# Fitting a nanobody to YabP

The nanobody covers a surface of the clostridial sporulation protein YabP made up of strand residues, an adjoining loop and a helix near the C-terminus. All structures here are models, and computation, rather than measurement, decides whether a mutation helps binding, hurts it or leaves it alone.

Target: MEDKMGECVLSLINREKMQITGVNNVASYDEAEIVIQTVLGILVVKGAGMHITNLNLEDGNLTVDGYINKLEFSEDKGAKLRDKSKGIFSRLIR

Starting nanobody: QVQLQESGGGLVQAGGSLRLSCAASERLSSILAVGWFRQAPGREREFLAQIYIRVGSTYYAESVKDRTTISRDNAKNTVYLEMNNLNADDTGIYFCAAITIGLGRPGGLLLYWGQGTQVTVSS

Predicted structure:
């Protein structure tokens, strides 16, 4: 039961800084799109010039600086990531 | 910068098992994922298994999933690969790799490889 997982809190400051808790994994990352696996599902962050400036995977926290255009919890991306026989290495190495 | 050191390779008899270790120079909590690969002479490097460090979720190549286990021990900064029922086709150099998050600019996913450890399966 995922209900015993930690809390996921998202703070967006001036659409230039975003702080996230409850982060389990980062599935992809570039300046235009960051895909984050959280305790509440897959969060897709879209924008421009985005960079992760602080990361604590032990506590599940990360900070993104940059112009932030869209935040979306995506059931579709979650299903695709879970159902693939390959993981993050297959996407990175090809 | 992450440095990875594989150990546990060597000569193994067919039908036996291997247990490889991948020791990381950084705390595992700073690493997003670790994977194991192998390369036989004259062949391309082949993915075997991966583990996401924080939650422990795993993925395996279909060809080895029935006899392979990847696991982690955060206290020892080490990821393990176990493989049973070895045969001559399992001979090769085994590599661990780590993915981390690059902070600041330029950002992105950063990939680090170990030096590799030789596994030779004899009959």
């Amino acid at each position: 039961m995922e209900d015993k997982m930690g809390e996921c809190v998202l703070s967006l400051i001036n659409r230039e800084k975003m702080q996230i808790t409850g982060v389990n994994n980062v599935a992809s990352y570039d300046e235009a799109e960051i895909v984050i696996q959280t305790v509440l599902g897959i969060l897709v962050v879209k924008g421009a010039g985005m960079h992760i400036t602080n990361l604590n995977l032990e506590d599940g926290n990360l900070t993104v600086d940059g112009y932030i255009n869209k935040l979306e919890f995506s059931e579709d991306k979650g299903a695709k990531l879970r159902d693939k026989s390959k993981g993050i290495f297959s996407r990175l190495i090809r | 910068q992450v440095q990875l050191q594989e150990s546990g390779g060597g000569l193994v008899q067919a039908g036996g098992s291997l247990r490889l270790s991948c020791a990381a120079s950084e705390r595992l909590s700073s690493i997003l994922a670790v994977g194991w690969f192998r390369q036989a002479p004259g062949r391309e490097r082949e993915f075997l298994a991966q583990i996401y460090i924080r939650v422990g979720s795993t993925y395996y190549a279909e060809s080895v999933k029935d006899r392979t286990t990847i696991s982690r021990d955060n206290a020892k900064n080490t990821v393990y690969l176990e493989m049973n029922n070895l045969n001559a086709d399992d001979t090769g150099i085994y590599f661990c790799a780590a993915i981390t998050i690059g902070l600041g600019r330029p950002g992105g996913l950063l990939l680090y490889w170990g030096q590799g450890t030789q596994v030779t399966v004899s009959s």

Numbering runs sequentially along each chain, without an antibody scheme. Every mutation is in the nanobody, and each mutant is compared with the template, the best design so far.

## 1. R54S

Problem: What does R54S do in CDR2?

Solution: It is predicted to be harmless, though it is not kept. Arg54 hydrogen-bonds to the target backbone at Val23, Leu57 and Glu58, whereas serine only grazes target Asn24 and Leu57. Those bonds seem dispensable in this template.

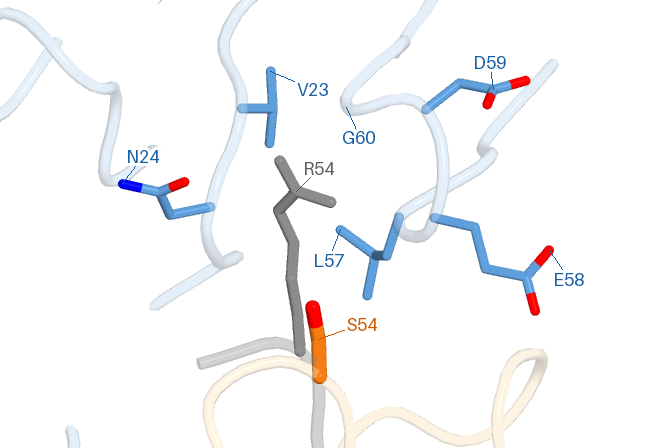
R54S near target Asn24, Leu57 and Glu58, with the old side chain gray, the new one orange and target residues blue. Dashes in these pictures mark polar contacts in a single prediction; only those that persist from model to model count as bonds in the text.

## 2. R105G

Problem: How does R105G in CDR3 fare?

Solution: Predicted binding is far weaker. Arg105 rests against target His51, and the mutant has no reliable placement. Glycine removes that packing and may loosen the loop.

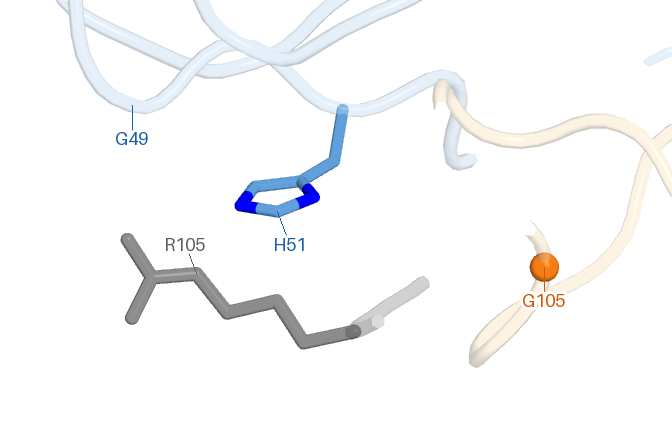
R105G overlaid on the template's pose, near target Gly49 and His51.

## 3. A33V

Problem: What follows from A33V in CDR1?

Solution: The modelled interface improves, and this becomes the template. Alanine hardly reaches target Ile88 and Phe89, while valine packs against both. Filling this hydrophobic gap apparently outweighs losses elsewhere, including binder Gln50's hydrogen bond to the target Ile88 backbone.

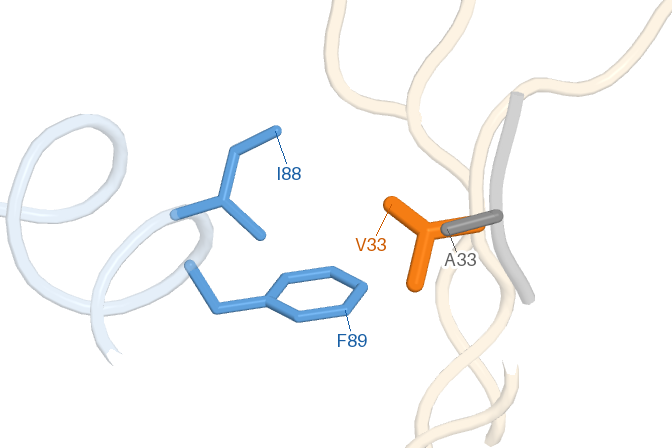
A33V beside target Ile88 and Phe89.

## 4. R105G

Problem: What does R105G do with Val33 present?

Solution: It scores far below the template. Here the Arg105 backbone hydrogen-bonds to target Tyr29, and the mutant cannot be positioned with confidence. Glycine could make that bond too, so added loop flexibility is a plausible cause.

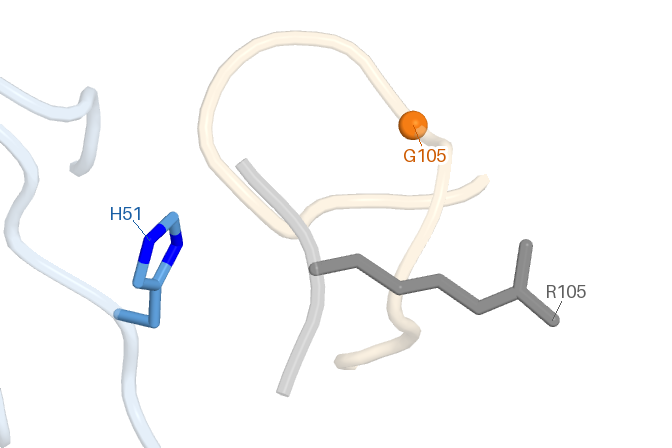
R105G superimposed on the template's pose, near target His51.

## 5. G35S+P106V+L111W

Problem: What happens with G35S+P106V+L111W, across CDR1 and CDR3?

Solution: The mutant is expected to be a much weaker binder. In the template, Gly35 brushes target Phe89, Pro106 meets His51, and Leu111 lies against Phe89 and Leu92. No dependable binding mode emerges for the mutant, and crowding cannot be separated from the loss of proline's rigidity.

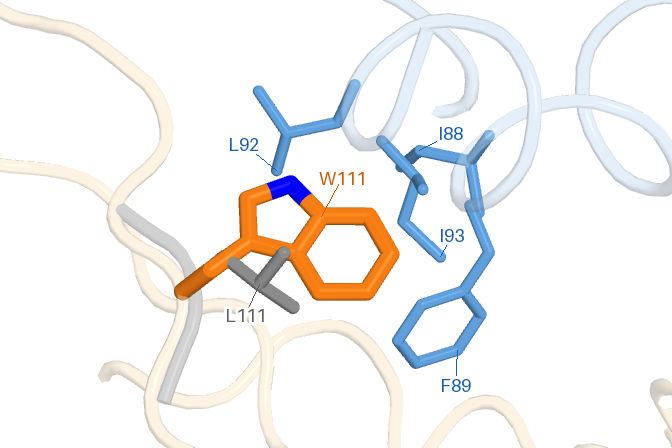
L111W overlaid on the template's pose, among target Ile88, Phe89, Leu92 and Ile93.

## 6. L32Y+V33A+R54S

Problem: How does L32Y+V33A+R54S, in CDR1 and CDR2, compare?

Solution: The modelled interface deteriorates sharply. Tyr32 adds hydrogen bonds to target Asn25 and the Val26 backbone, and Ser54 retains backbone bonds to Leu57 and Glu58. However, Ala33 withdraws from target Ile88 and Phe89, and binder Arg27 and Ser29 lose their salt bridge and hydrogen bond to Glu58. The new bonds apparently cannot compensate.

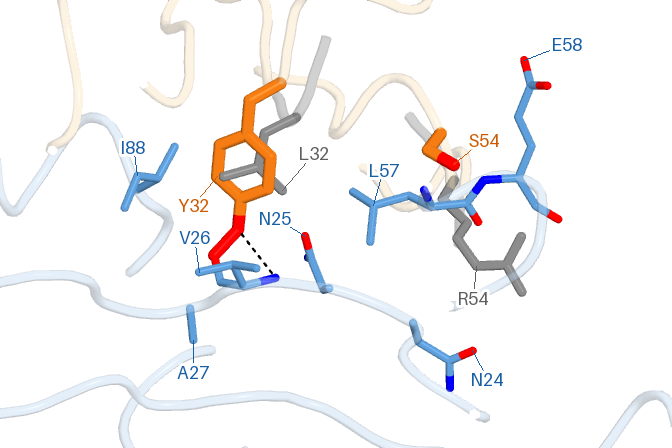
L32Y and R54S near target Asn25, Val26, Leu57 and Glu58.

## 7. A97V

Problem: What is the effect of A97V in CDR3?

Solution: Predicted binding is stronger, and the template now carries Val33 and Val97. Both alanine and valine touch target Phe89, but valine probably fits the ring more snugly. Binder Tyr52 also gains packing against target Ala27.

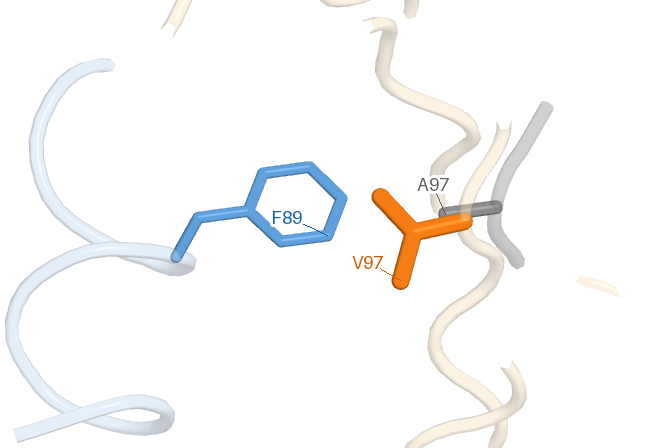
A97V beside target Phe89.

## 8. I99Q

Problem: Where does I99Q in CDR3 leave the design?

Solution: It is predicted to be very harmful. Ile99 nestles among target Ile88, Phe89 and Leu92, while glutamine keeps only Phe89. A polar amide likely suits this oily patch poorly. Binder Tyr52 also lets go of target Ala27 and Ile88.

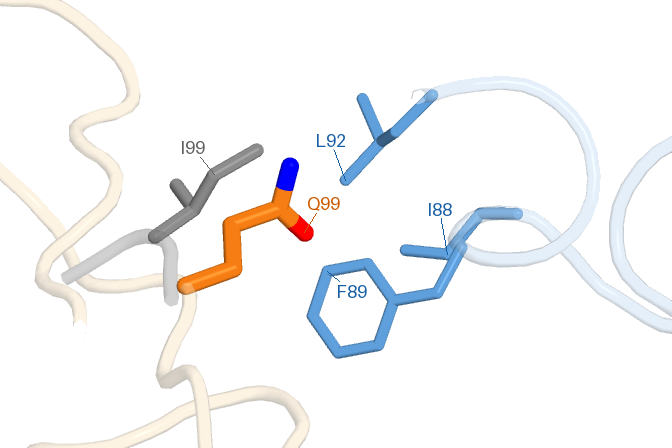
I99Q facing target Ile88, Phe89 and Leu92.

## 9. V97F

Problem: What does V97F do in CDR3?

Solution: The mutant scores well below the template. Val97 packs against target Phe89, but phenylalanine finds no stable partner. Binder Val33 and Tyr52 lose target Ile88, and Leu111 loses Phe89. The site seems roomy enough for valine but too tight for a ring.

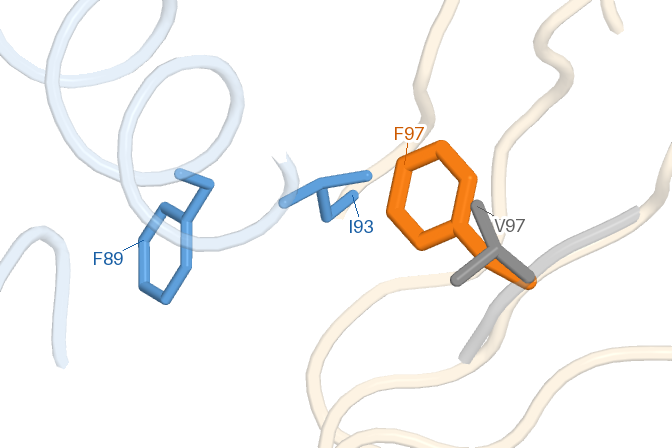
V97F near target Phe89 and Ile93.

## 10. R54S

Problem: How does R54S fare alongside Val33 and Val97?

Solution: This time predicted binding is much weaker. Serine still touches target Leu57, but its hydrogen bond goes to the target Asn24 backbone instead of Leu57's. Binder Tyr52 loses target Ala27, and Val55 loses Asn25. The contrast with mutant 1 suggests that the cost depends on how the rest of CDR2 sits.

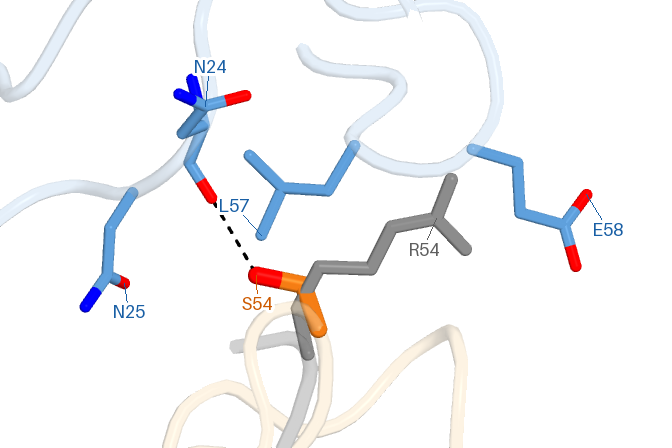
R54S near target Asn24, Asn25, Leu57 and Glu58.

## 11. Y52R+I101L+L103F

Problem: What comes of Y52R+I101L+L103F, in CDR2 and CDR3?

Solution: The modelled interface deteriorates badly, leaving the docking uncertain. In the template, Tyr52 bridges target Ala27 and Ser85, Ile101 sits among Val26, Tyr29, Ile52 and Leu55, and Leu103 covers Ile52, Thr53 and Asn54. All these fitted sites change together, so none can be singled out.

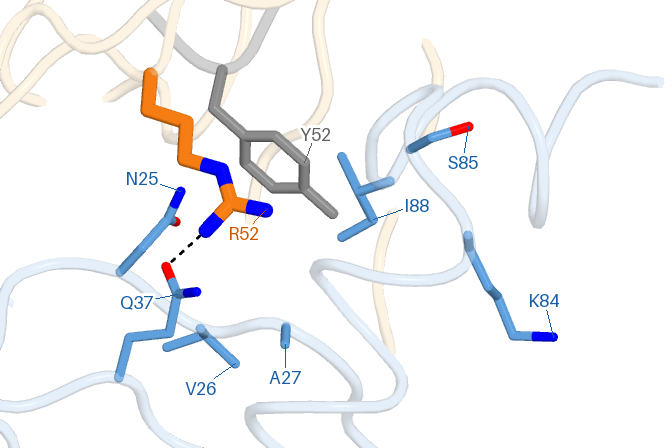
Y52R near target Ala27, Ser85 and Ile88.

## 12. L109N

Problem: What is the outcome of L109N in CDR3?

Solution: A far weaker binder is expected. Leu109 touches target Tyr29, Ile88 and Leu92, linking strand to helix, and the mutant settles into no convincing position. Asparagine is similar in size but polar, which suggests that this site needs hydrophobicity.

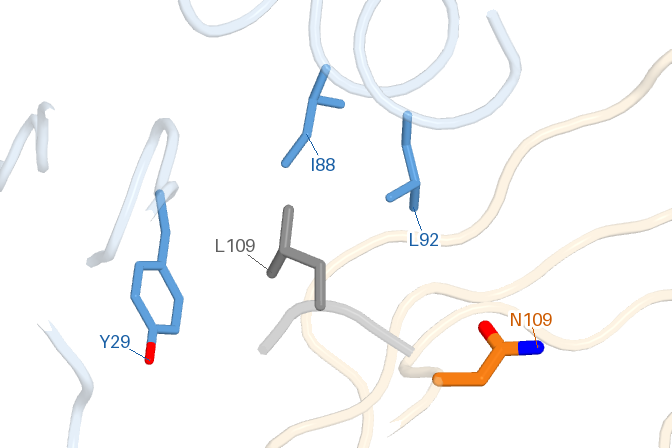
L109N laid over the template's pose, near target Tyr29, Ile88 and Leu92.

## 13. R54Y+Y59L+L103I

Problem: How does R54Y+Y59L+L103I, in CDR2 and CDR3, perform?

Solution: It scores far below the template. Tyr54 touches target Leu57 without arginine's backbone bond. Leu59 keeps target Lys86 but loses Ser85, and Ile103 keeps Thr53 but loses Ile52 and Asn54. Every mutated site gives something up, so the loss may be cumulative.

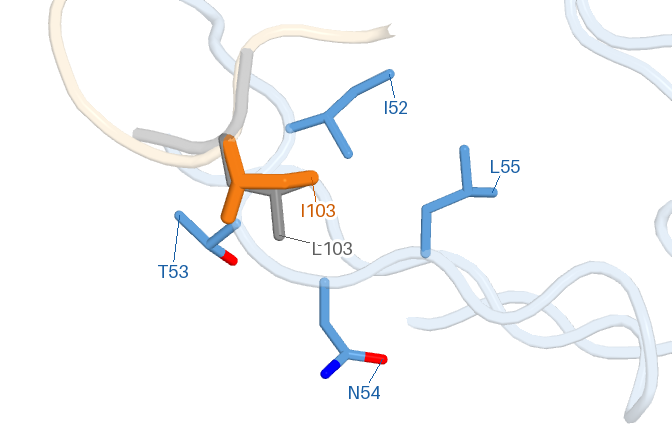
L103I beside target Ile52, Thr53, Asn54 and Leu55.

## 14. L32I+Q50I+I99F

Problem: What happens with L32I+Q50I+I99F, spanning all three CDRs?

Solution: The combination is predicted to be very harmful, and the nanobody shifts. Ile32 only skims target Val26, and Ile50 cannot make glutamine's hydrogen bond to the Ser85 backbone. Phe99 trades target Phe89 for Arg91, while binder Val33 and Phe37 also lose Phe89. The larger ring may be displacing the helix, although it is not tested alone.

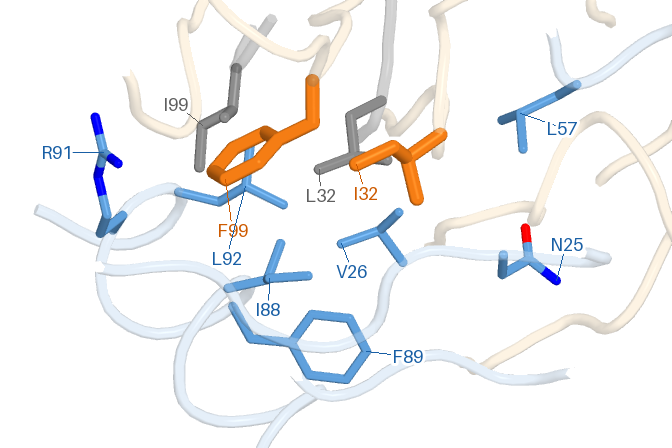
I99F and L32I near target Val26, Ile88, Phe89, Arg91 and Leu92.

## 15. V33A+R54S+V55T

Problem: What does V33A+R54S+V55T do across CDR1 and CDR2?

Solution: Predicted binding is considerably weaker. Ala33 loses target Ile88, Ser54 leaves Leu57 and bonds to the target Asn24 backbone, and Thr55 loses Asn25. Undoing mutant 3 and repeating mutant 10 could explain this, leaving threonine's own effect unknown.

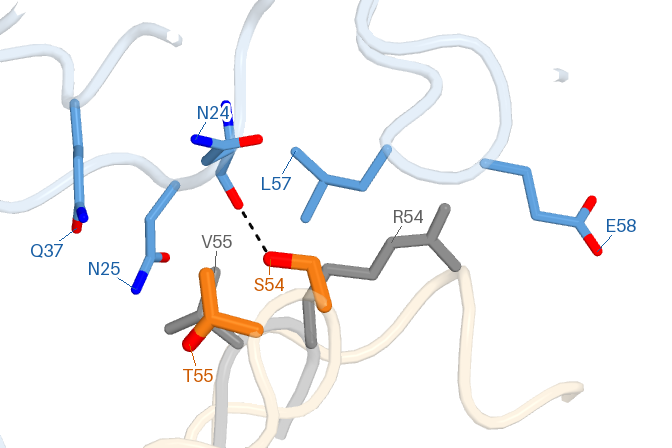
R54S and V55T near target Asn24, Asn25 and Leu57.

## 16. Y52N

Problem: How does the design respond to Y52N in CDR2?

Solution: The modelled interface deteriorates greatly. Tyr52 hydrogen-bonds to the target backbone at Ala27 and Ser85 and packs against Ile88, whereas asparagine merely brushes Asn24 and Asn25. It is probably too short to join strand and helix.

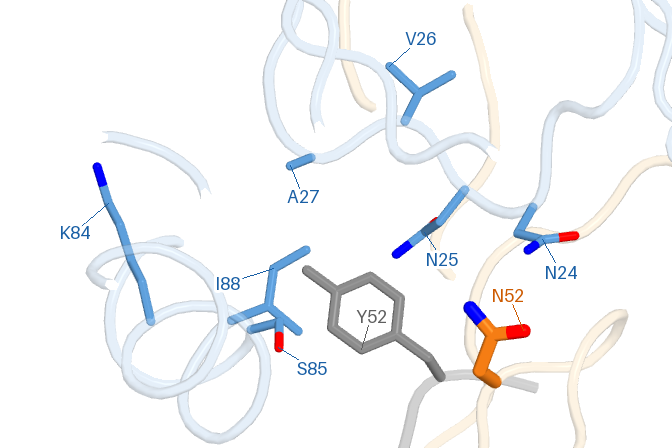
Y52N near target Asn24, Asn25, Ala27, Ser85 and Ile88.

## 17. R54N+G107R+L111Y

Problem: What results from R54N+G107R+L111Y, in CDR2 and CDR3?

Solution: The mutant scores above the template and replaces it. Binder Asn54 stays against target Leu57 and bonds to the Asn24 backbone. Arg107 packs on target His51, in place of glycine's backbone bond to Met50. Tyr111 keeps target Leu92 but loses Phe89.

Framework contacts grow, with binder Phe37 and Trp113 reaching target Leu92 and Phe47 reaching Ile93. This may offset the lost bonds from the backbone of binder Gly104 and Arg105, but no single mutation can be credited.

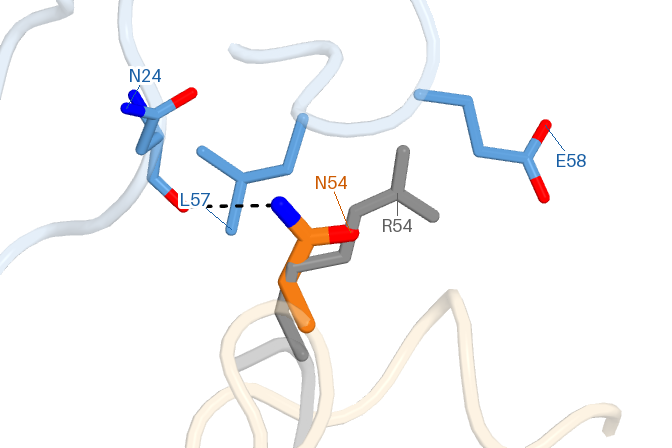
R54N near target Asn24, Leu57 and Glu58.

## 18. L103A

Problem: What does L103A do in CDR3?

Solution: It is expected to make a much weaker binder, with no trustworthy pose. Leu103 lies across target Ile52, Thr53 and Asn54, and alanine's methyl group likely covers too little of this strand.

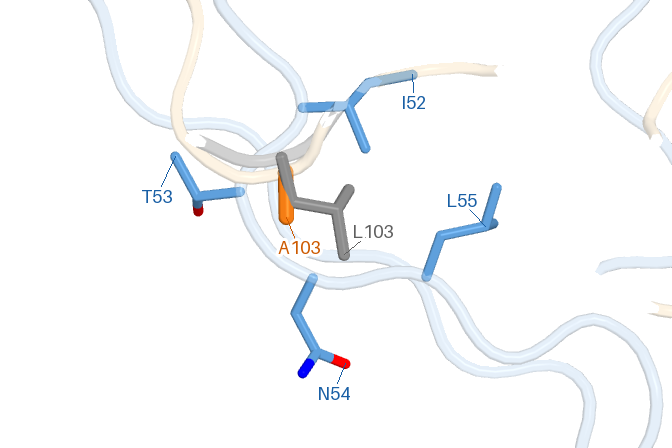
L103A overlaid on the template's pose, beside target Ile52, Thr53, Asn54 and Leu55.

## 19. S29L+N54F+Y59R

Problem: How does S29L+N54F+Y59R, in CDR1 and CDR2, fare?

Solution: Predicted binding is far weaker. Leu29 forfeits serine's hydrogen bond to target Glu58. Phe54 packs against target Asn25, Ala27 and Gln37 but lacks the Asn24 backbone bond. Arg59 touches target Gly87 instead of Arg82, Ser85 and Lys86. Lost hydrogen bonds and a positive charge near basic residues may both contribute.

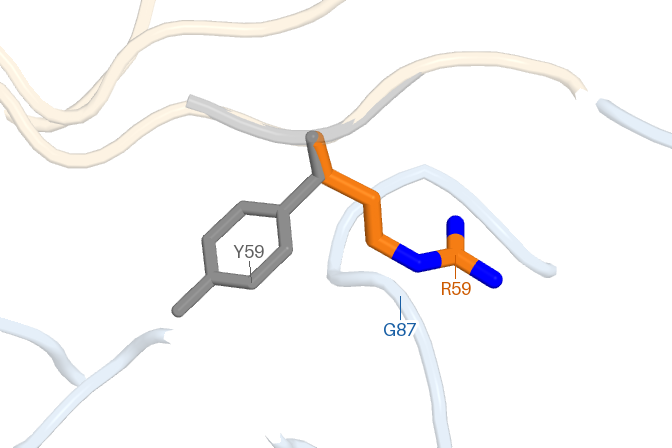
Y59R near target Gly87, with the old binder laid onto the new pose.

## What YabP wants from a binder

The best design is mutant 17, carrying A33V+R54N+A97V+G107R+L111Y. It scores far above the start, and its interface is predicted with confidence.

Final nanobody: QVQLQESGGGLVQAGGSLRLSCAASERLSSILVVGWFRQAPGREREFLAQIYINVGSTYYAESVKDRTTISRDNAKNTVYLEMNNLNADDTGIYFCVAITIGLGRPRGLLYYWGQGTQVTVSS

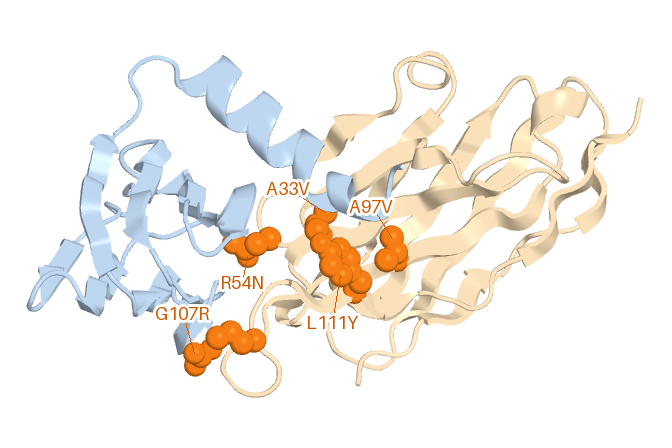
The final complex, with the target pale blue, the binder pale orange and side chains that differ from the start shown as orange spheres.

Around target Ile88, Phe89 and Leu92, the predictions favor closely fitted hydrophobic side chains: valine at binder positions 33 and 97 and isoleucine at 99, supported by framework aromatics. Along the target strands, they favor keeping binder Ile101, Leu103 and Leu109, although Ile101 is never changed alone.

They also favor binder Tyr52, whose long, hydroxyl-bearing ring joins target Ala27 to Ser85. Position 54 depends on context, with arginine or asparagine bonding to the target backbone in each template. Binder Ser29, Gln50 and Tyr59 look worth keeping, on the weaker evidence of combined mutations.

The predictions argue against polar amides at binder positions 99 and 109, a bulky ring at 97, short side chains at 52 and 103, and glycine at 105.